# Fitting a nanobody to an archaeal MIP18 family-like protein

An arginine projects from a helix of the target, an archaeal MIP18 family-like domain-containing protein, toward the acidic CDR3 loop of a nanobody. Another arginine lies one turn earlier, and a glutamine, an asparagine and a largely hydrophobic patch extend the site.

Target sequence: MKPRHYQALSRRVVRMLNGWKDPHNEVAYTATKAMTAVEIGQDGHIEMTIQPARPHCPCCLLDLRSLHQKTASIKGVTNVTITVTGVPASERWTREVNG

Starting nanobody: EVQLVESGGRLVRTGGSLRLSCAASGLISSTWWSSWFRQAPGKEREVVADIASIFDYTWHADFVKGRFTISRDNAKNTVYLQMNSLKPEDTAVYYCARADLDPDSDLWHWGQGTQVTVSS

In silico complex, binder last:
């Protein structure tokens, strides 16, 4: 990918994440520290690592599925992987968020 | 209105190190995107590194990866570019640029540039 296209893609992703809010308190994820890593690949593969604040909350899982869909809709994104950490069933959450 | 001032550019020897600073003043959004660009004589401007005010997001172009590091000090409203293992081909005018993340705007603010010259 050309550097200018990669910069534009990266900015679109970060801008979307800046506006994404926690479903429980409507505080941006940027203020809650739930998102611990973001990787924006040269091929358009977006990887995000998220530690949910509430490990047993179905609305948090649905929110992450919505985040996956929203990220996948961004111009230049080819694939999205969200890794869930810090909860008892983190592997199941990860499969379900990406599925 | 945001104003950006670059500083720190100077003449250094090959293999040397230099830190550039980009101080922001004026109406500063708490969420922003900033980049370092460079332009060598007769060449097109190229992006060197990006940083966002949110997450620990950074990115470095392949031609500087492992040698340059972008960083920020939010208390000073300043973005830095640490430049190590400098080569003559790093000679350029270095610019910082900033855009807000909150407003849905593509408006970029640019600094005036700072000259970096790497001698053999």

Every structure and outcome here is computed, and none comes from a binding measurement. Residues are numbered sequentially along each chain, without an antibody numbering scheme. Each variant is compared with the parent sequence, meaning the best design up to that point, and all replacements are in the binder.

## CDR3 and the target's arginines

The first replacement is p.Pro103Trp, at a CDR3 proline that only grazes target Arg15. This variant is predicted to bind the target worse and is set aside. It has no reliable modelled placement, so contacts cannot explain the loss, although an indole may be too bulky for this loop.

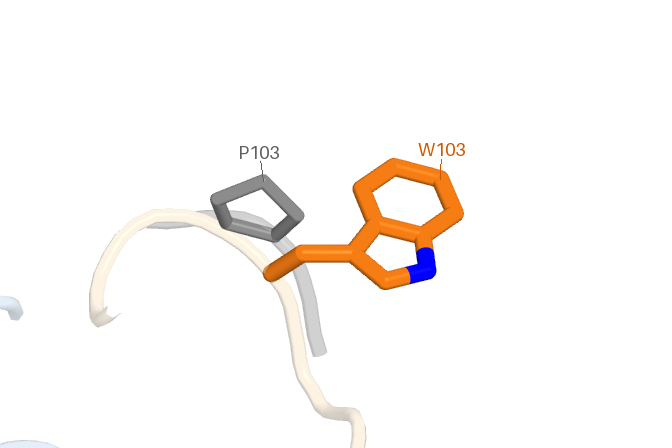
The p.Pro103Trp site, with the old side chain gray and the new one orange; target residues, blue in these close-ups, are too distant to appear here. Only one of the repeated predictions is pictured each time, with dashes for its possible hydrogen bonds; the text counts only contacts that most of the models share.

In p.Ser105Lys + p.Trp108Pro, the original serine makes backbone hydrogen bonds to target Arg11 and Arg15, and the tryptophan rests against target Arg11. The prediction marks this variant as affinity-lowering, and the parent sequence stays. The new contacts are uncertain. Lysine near the arginines could be repelled, and proline could distort the loop, but the two effects cannot be separated.

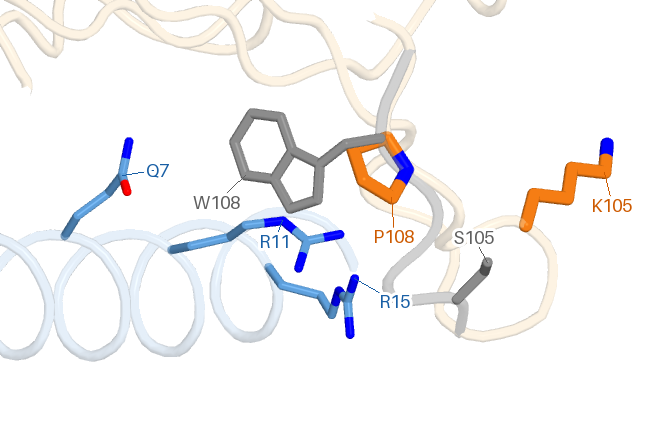
Variant p.Ser105Lys + p.Trp108Pro, overlaid on the parent pose, with target Gln7, Arg11 and Arg15.

## Around target Gln7

Variant p.Trp33Met + p.Ser35Thr alters CDR1, where the tryptophan covers target Ser10, Arg11 and Val14 and the serine hydrogen-bonds to target Gln7. After these replacements, the binder is expected to bind as before, and neither is kept.

Methionine covers the same residues, while threonine only brushes Gln7. Binder Asp50 shifts its hydrogen bond from target Gln7 to Ser10, and binder Thr31 leaves target Asn18. New packing, of binder Phe37 on target Gln7 and binder Tyr57 on target Val38, may offset the losses.

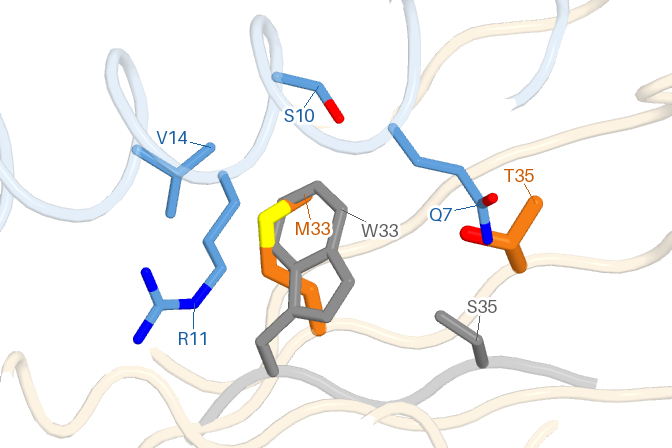
Variant p.Trp33Met + p.Ser35Thr with target Gln7, Ser10, Arg11 and Val14.

Replacement p.Asp50Tyr changes a CDR2 aspartate that lies against target Gln7 and hydrogen-bonds to it. It is computed to be unfavorable for binding and is dropped. No dependable complex emerges, but a large ring plausibly crowds a space suited to a short polar group.

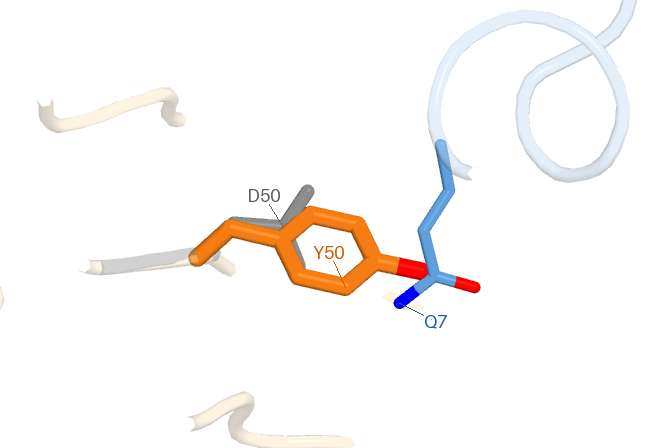
Replacement p.Asp50Tyr, overlaid on the parent pose, with target Gln7.

## The hydrophobic patch and the helix face

In p.Thr31Ser + p.Phe55Leu, the CDR1 threonine touches and hydrogen-bonds to target Asn18, while the CDR2 phenylalanine sits on a patch formed by target Leu17, Thr30, Met35 and Val38. This variant is predicted to bind the target far better and becomes the parent sequence.

Serine keeps the hydrogen bond, and leucine covers the patch while also reaching target Val14. At target Arg15, binder Asp102 gains a backbone hydrogen bond and binder Asp104 loses its salt bridge. A branched side chain may fit the patch better than a flat ring, though this pair alone cannot assign the credit.

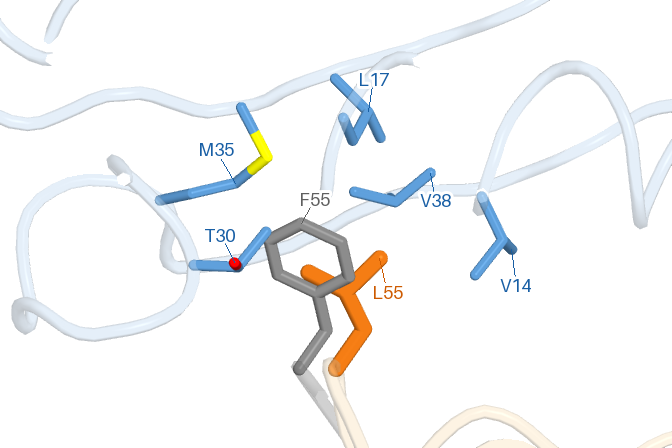
Replacement p.Phe55Leu with target Val14, Leu17, Thr30, Met35 and Val38.

Variant p.Trp33Tyr + p.Leu101Tyr replaces the tryptophan over target Ser10, Arg11 and Val14, along with a CDR3 leucine against target Val14, Arg15 and Asn18. It is classed as strongly affinity-lowering in the prediction and is discarded. Its placement is unresolved. Either tyrosine might disturb the close nonpolar fit around target Val14.

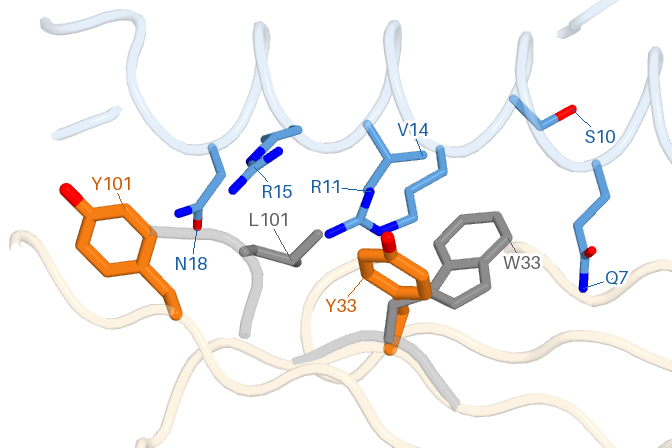
Variant p.Trp33Tyr + p.Leu101Tyr, overlaid on the parent pose, with target Gln7, Ser10, Arg11, Val14, Arg15 and Asn18.

Replacement p.Trp33Val changes only the tryptophan lying across that stretch of helix. Afterward, the binder is expected to bind much more loosely, so tryptophan stays. The new contacts cannot be read with confidence. Short, beta-branched valine probably cannot span the surface that tryptophan, or the flexible methionine seen earlier, can reach.

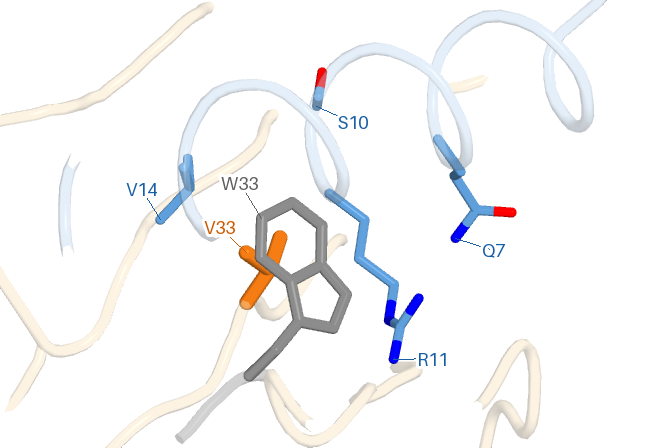
Replacement p.Trp33Val with target Gln7, Ser10, Arg11 and Val14.

In p.Ser35Gln + p.Ile54Ser, the original serine hydrogen-bonds to target Gln7, and the CDR2 isoleucine contacts target Val14, Asn18 and Thr30. The pair is computed to be highly unfavorable for binding and is not retained. No trustworthy arrangement is found. Glutamine may be too long for its space, serine may leave nonpolar surface uncovered, or both may contribute.

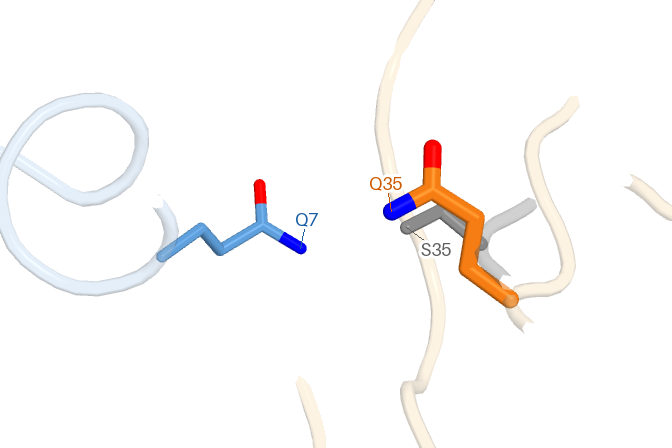
Replacement p.Ser35Gln with target Gln7.

## Along target Arg11, Arg15 and Asn18

Replacement p.Ala99Val enlarges a CDR3 alanine that just reaches target Arg11. The variant is predicted to bind the target better and becomes the parent sequence. Valine makes only glancing contact with target Arg11 and Arg15, and the backbone hydrogen bond between binder Asp102 and target Arg15 disappears. These contacts do not explain the gain; perhaps valine fills space and steadies the base of the loop.

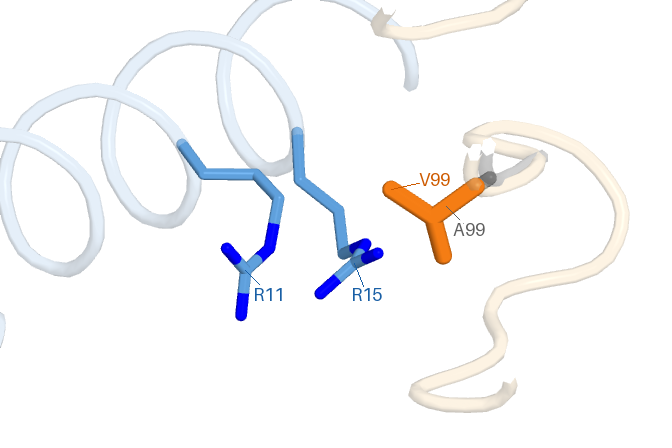
Replacement p.Ala99Val with target Arg11 and Arg15.

Replacement p.Pro103Thr returns to the CDR3 proline, which now has no consistent contact with the target. The prediction marks it as affinity-enhancing, and it is carried forward.

Binder Thr103 makes a backbone hydrogen bond to target Arg15, and binder Leu101 gains one to target Asn18. Binder Trp33 also settles against target Gln7, and binder Val99 against target Arg11. Proline restricts backbone geometry, so removing it may let the loop seat more closely. The earlier result with tryptophan suggests that the incoming side chain matters too.

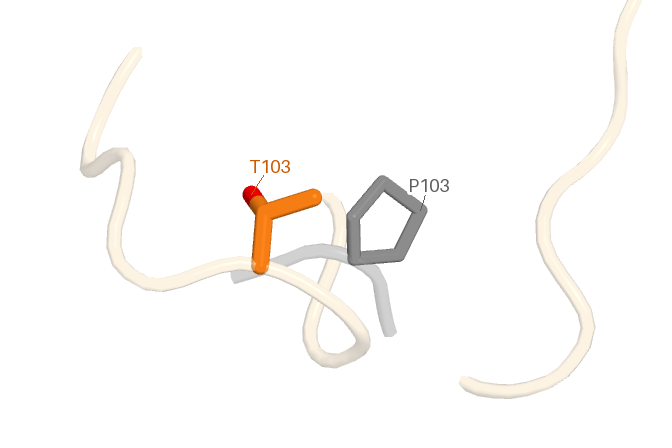
Replacement p.Pro103Thr, with no target residue near enough to draw.

Variant p.Ser31Gln + p.Asp102Thr changes a CDR1 residue and a CDR3 residue that each hydrogen-bond to target Asn18. After these replacements, the binder is expected to bind more loosely, and the parent sequence stands. Glutamine merely leans on the asparagine, threonine scarcely reaches it, and binder Leu101 loses its backbone bond there. Loss of this polar network is the likely cost, although neither replacement is tested alone.

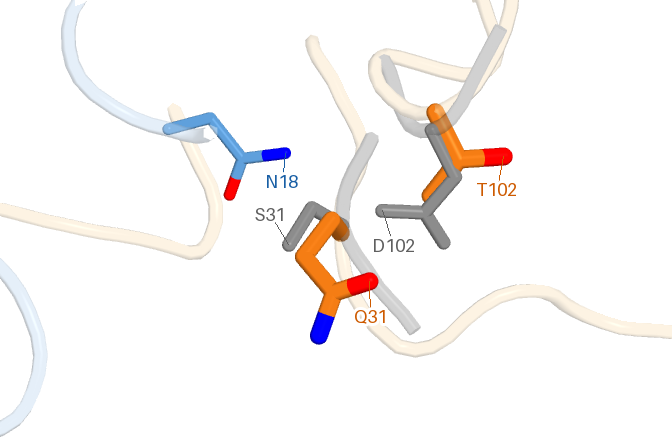
Variant p.Ser31Gln + p.Asp102Thr with target Asn18.

## The tip of CDR2

Replacement p.Leu55Phe restores the starting residue where leucine contacts target Val14, Leu17, Thr30, Met35 and Val38. It is computed to be unfavorable for binding, so leucine remains. Phenylalanine keeps the rest of the patch but misses Val14. This reversal isolates binder position 55 and suggests that leucine supplies at least part of the earlier paired gain, through shape rather than size.

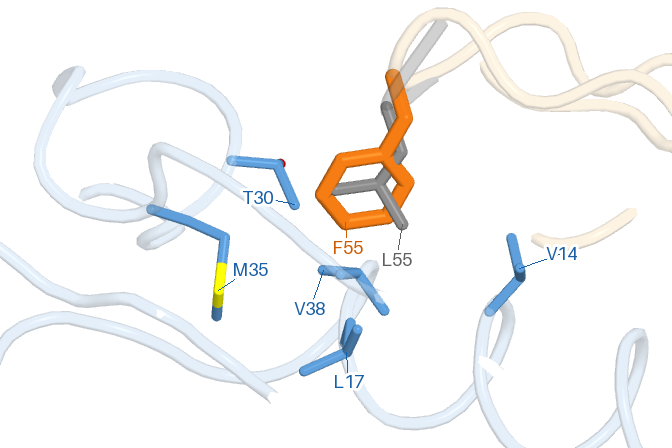
Replacement p.Leu55Phe with target Val14, Leu17, Thr30, Met35 and Val38.

Replacement p.Leu55His exchanges the same patch-covering leucine for an imidazole side chain. This variant is predicted to bind the target far worse and is dropped. Histidine touches and hydrogen-bonds to target Thr30 but abandons the rest of the patch. Binder Ile54 loses target Val14, and binder Leu101 and Asp102 lose their bonds to target Asn18. A new hydrogen bond apparently cannot repay the lost hydrophobic burial.

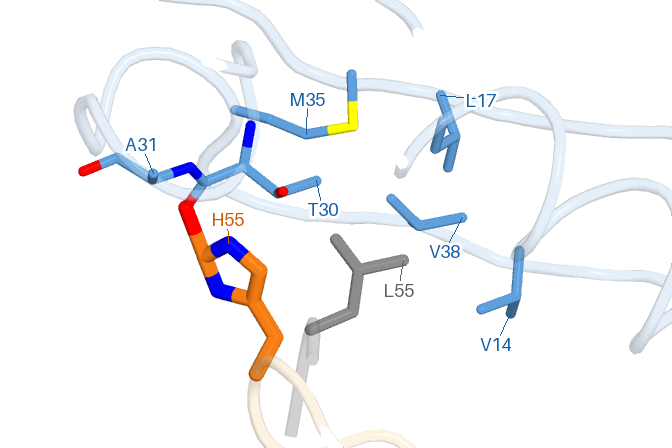
Replacement p.Leu55His with target Val14, Leu17, Thr30, Ala31, Met35 and Val38.

## Aromatic residues at the rim

In p.Ser34Met + p.Trp108Phe, the CDR1 serine has no persistent target contact, while the CDR3 tryptophan lies against target Gln7 and Arg11. The variant is classed as affinity-preserving in the prediction and is not adopted. Methionine likewise stays clear of the target, phenylalanine retains only Arg11, and binder Phe37 loses its contact with target Arg4. A smaller ring seems sufficient beside Arg11.

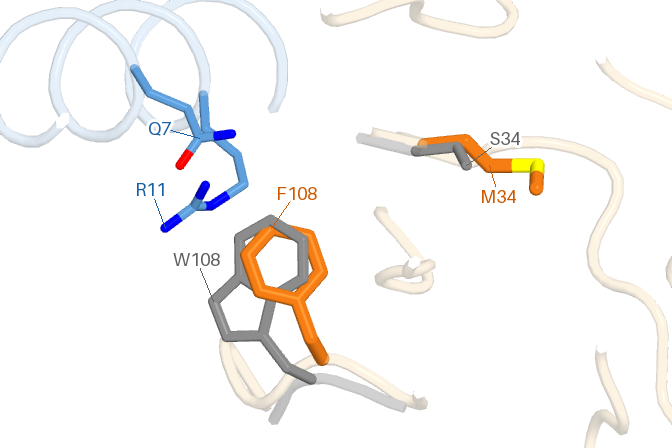
Variant p.Ser34Met + p.Trp108Phe with target Gln7 and Arg11.

Replacement p.Trp59Tyr changes the CDR2 tryptophan that rests on target Tyr6. Afterward, the binder is expected to bind as before, leaving the parent sequence unchanged. Tyrosine preserves the aromatic contact, and binder Val47 loses target Pro3 at no evident cost.

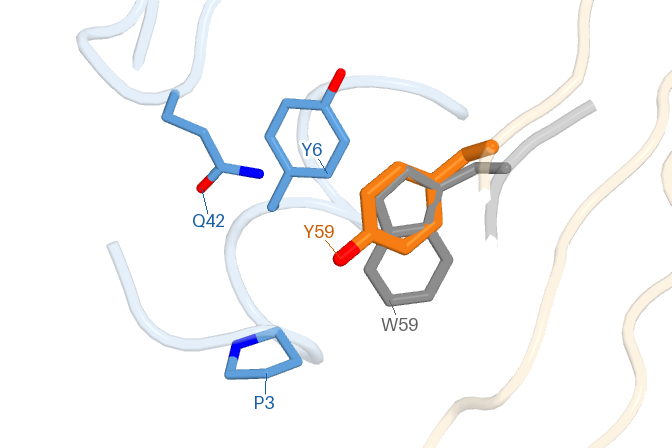
Replacement p.Trp59Tyr with target Pro3, Tyr6 and Gln42.

Replacement p.Trp59Phe alters the same neighbor of target Tyr6. It is computed to be neutral for binding and is not kept. Phenylalanine also meets Tyr6, suggesting that this contact needs neither the full indole nor a polar group on the ring.

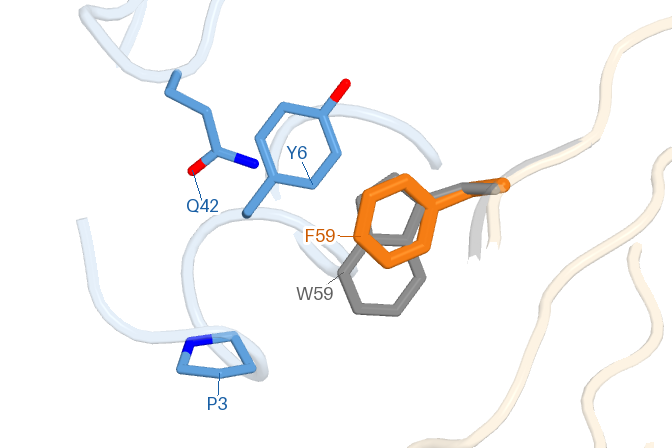
Replacement p.Trp59Phe with target Pro3, Tyr6 and Gln42.

## The tip and base of CDR3

Replacement p.Thr103Glu introduces a negative charge where threonine makes a backbone hydrogen bond to target Arg15. The variant is predicted to bind the target about as well, and threonine stays. Glutamate keeps the bond, and binder Asp106 adds packing against target Arg11. A contact made through the backbone could explain why either polar residue serves.

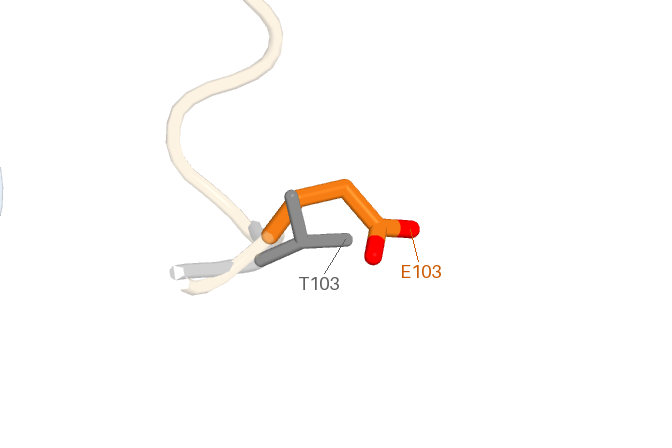
Replacement p.Thr103Glu, with no target residue near enough to draw.

Replacement p.Asp102Asn removes the charge from an aspartate that hydrogen-bonds to target Asn18. The prediction marks it as affinity-preserving, and the parent sequence is retained. Asparagine maintains the bond, so shape and hydrogen bonding appear to matter more here than charge.

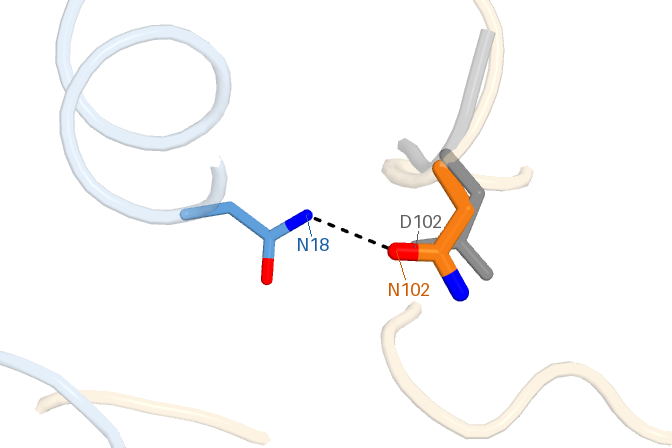
Replacement p.Asp102Asn with target Asn18.

Replacement p.Val99Gly removes the side chain that now sits against target Arg11. After this change, the binder is expected to bind much more loosely, and valine is kept. Glycine hardly reaches Arg11, and binder Asp106 loses its salt bridge there. Binder Asp100 loses a backbone bond to target Arg15 and binder Trp33 leaves target Gln7, although binder Leu101 gains contact with target Val14. Valine's advantage over both alanine and glycine suggests that its bulk supports the surrounding loop.

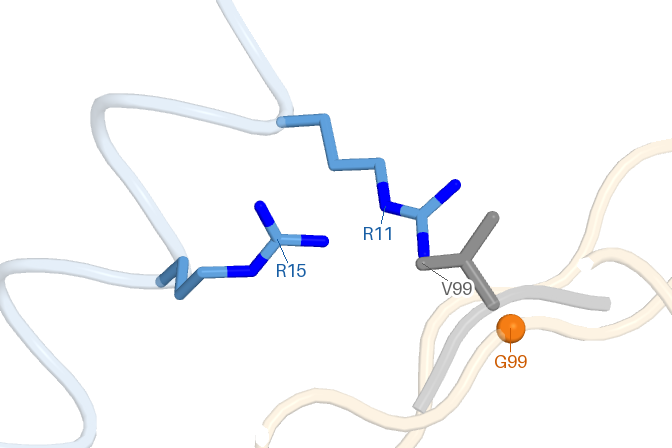
Replacement p.Val99Gly with target Arg11 and Arg15.

## The whole interface

The best design is p.Thr31Ser + p.Phe55Leu + p.Ala99Val + p.Pro103Thr. Its interface is modelled with confidence, and it is predicted to bind far better than the starting nanobody.

Final sequence: EVQLVESGGRLVRTGGSLRLSCAASGLISSSWWSSWFRQAPGKEREVVADIASILDYTWHADFVKGRFTISRDNAKNTVYLQMNSLKPEDTAVYYCARVDLDTDSDLWHWGQGTQVTVSS

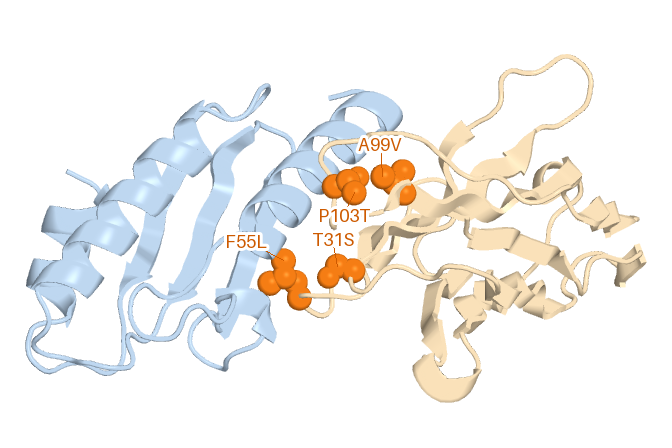
The final complex, with the target pale blue, the binder pale orange and side chains that differ from the start as orange spheres.

The predictions favor a binder that covers the target's nonpolar surface closely. Leucine at binder position 55 suits the patch beside target Val14 better than phenylalanine and far better than histidine, with binder Ile54 packing alongside. Binder position 33 calls for a long nonpolar side chain across the helix, such as tryptophan or possibly methionine, and valine should be avoided there.

Against target Arg11 and Arg15, the favored CDR3 has valine at position 99, threonine or glutamate at 103, and Asp106 forming salt bridges. Glycine at 99 and proline or tryptophan at 103 are disfavored. Short polar side chains suit the target's amides: binder Ser35 and Asp50 at target Gln7, and binder Ser31 with Asp102 or Asn102 at target Asn18. Tyrosine at binder position 50 is best avoided, as are the paired replacements predicted to weaken binding, though individual blame within those pairs is unresolved. The rim offers more freedom, with tryptophan, tyrosine or phenylalanine predicted to serve at binder position 59, and tryptophan or phenylalanine at 108.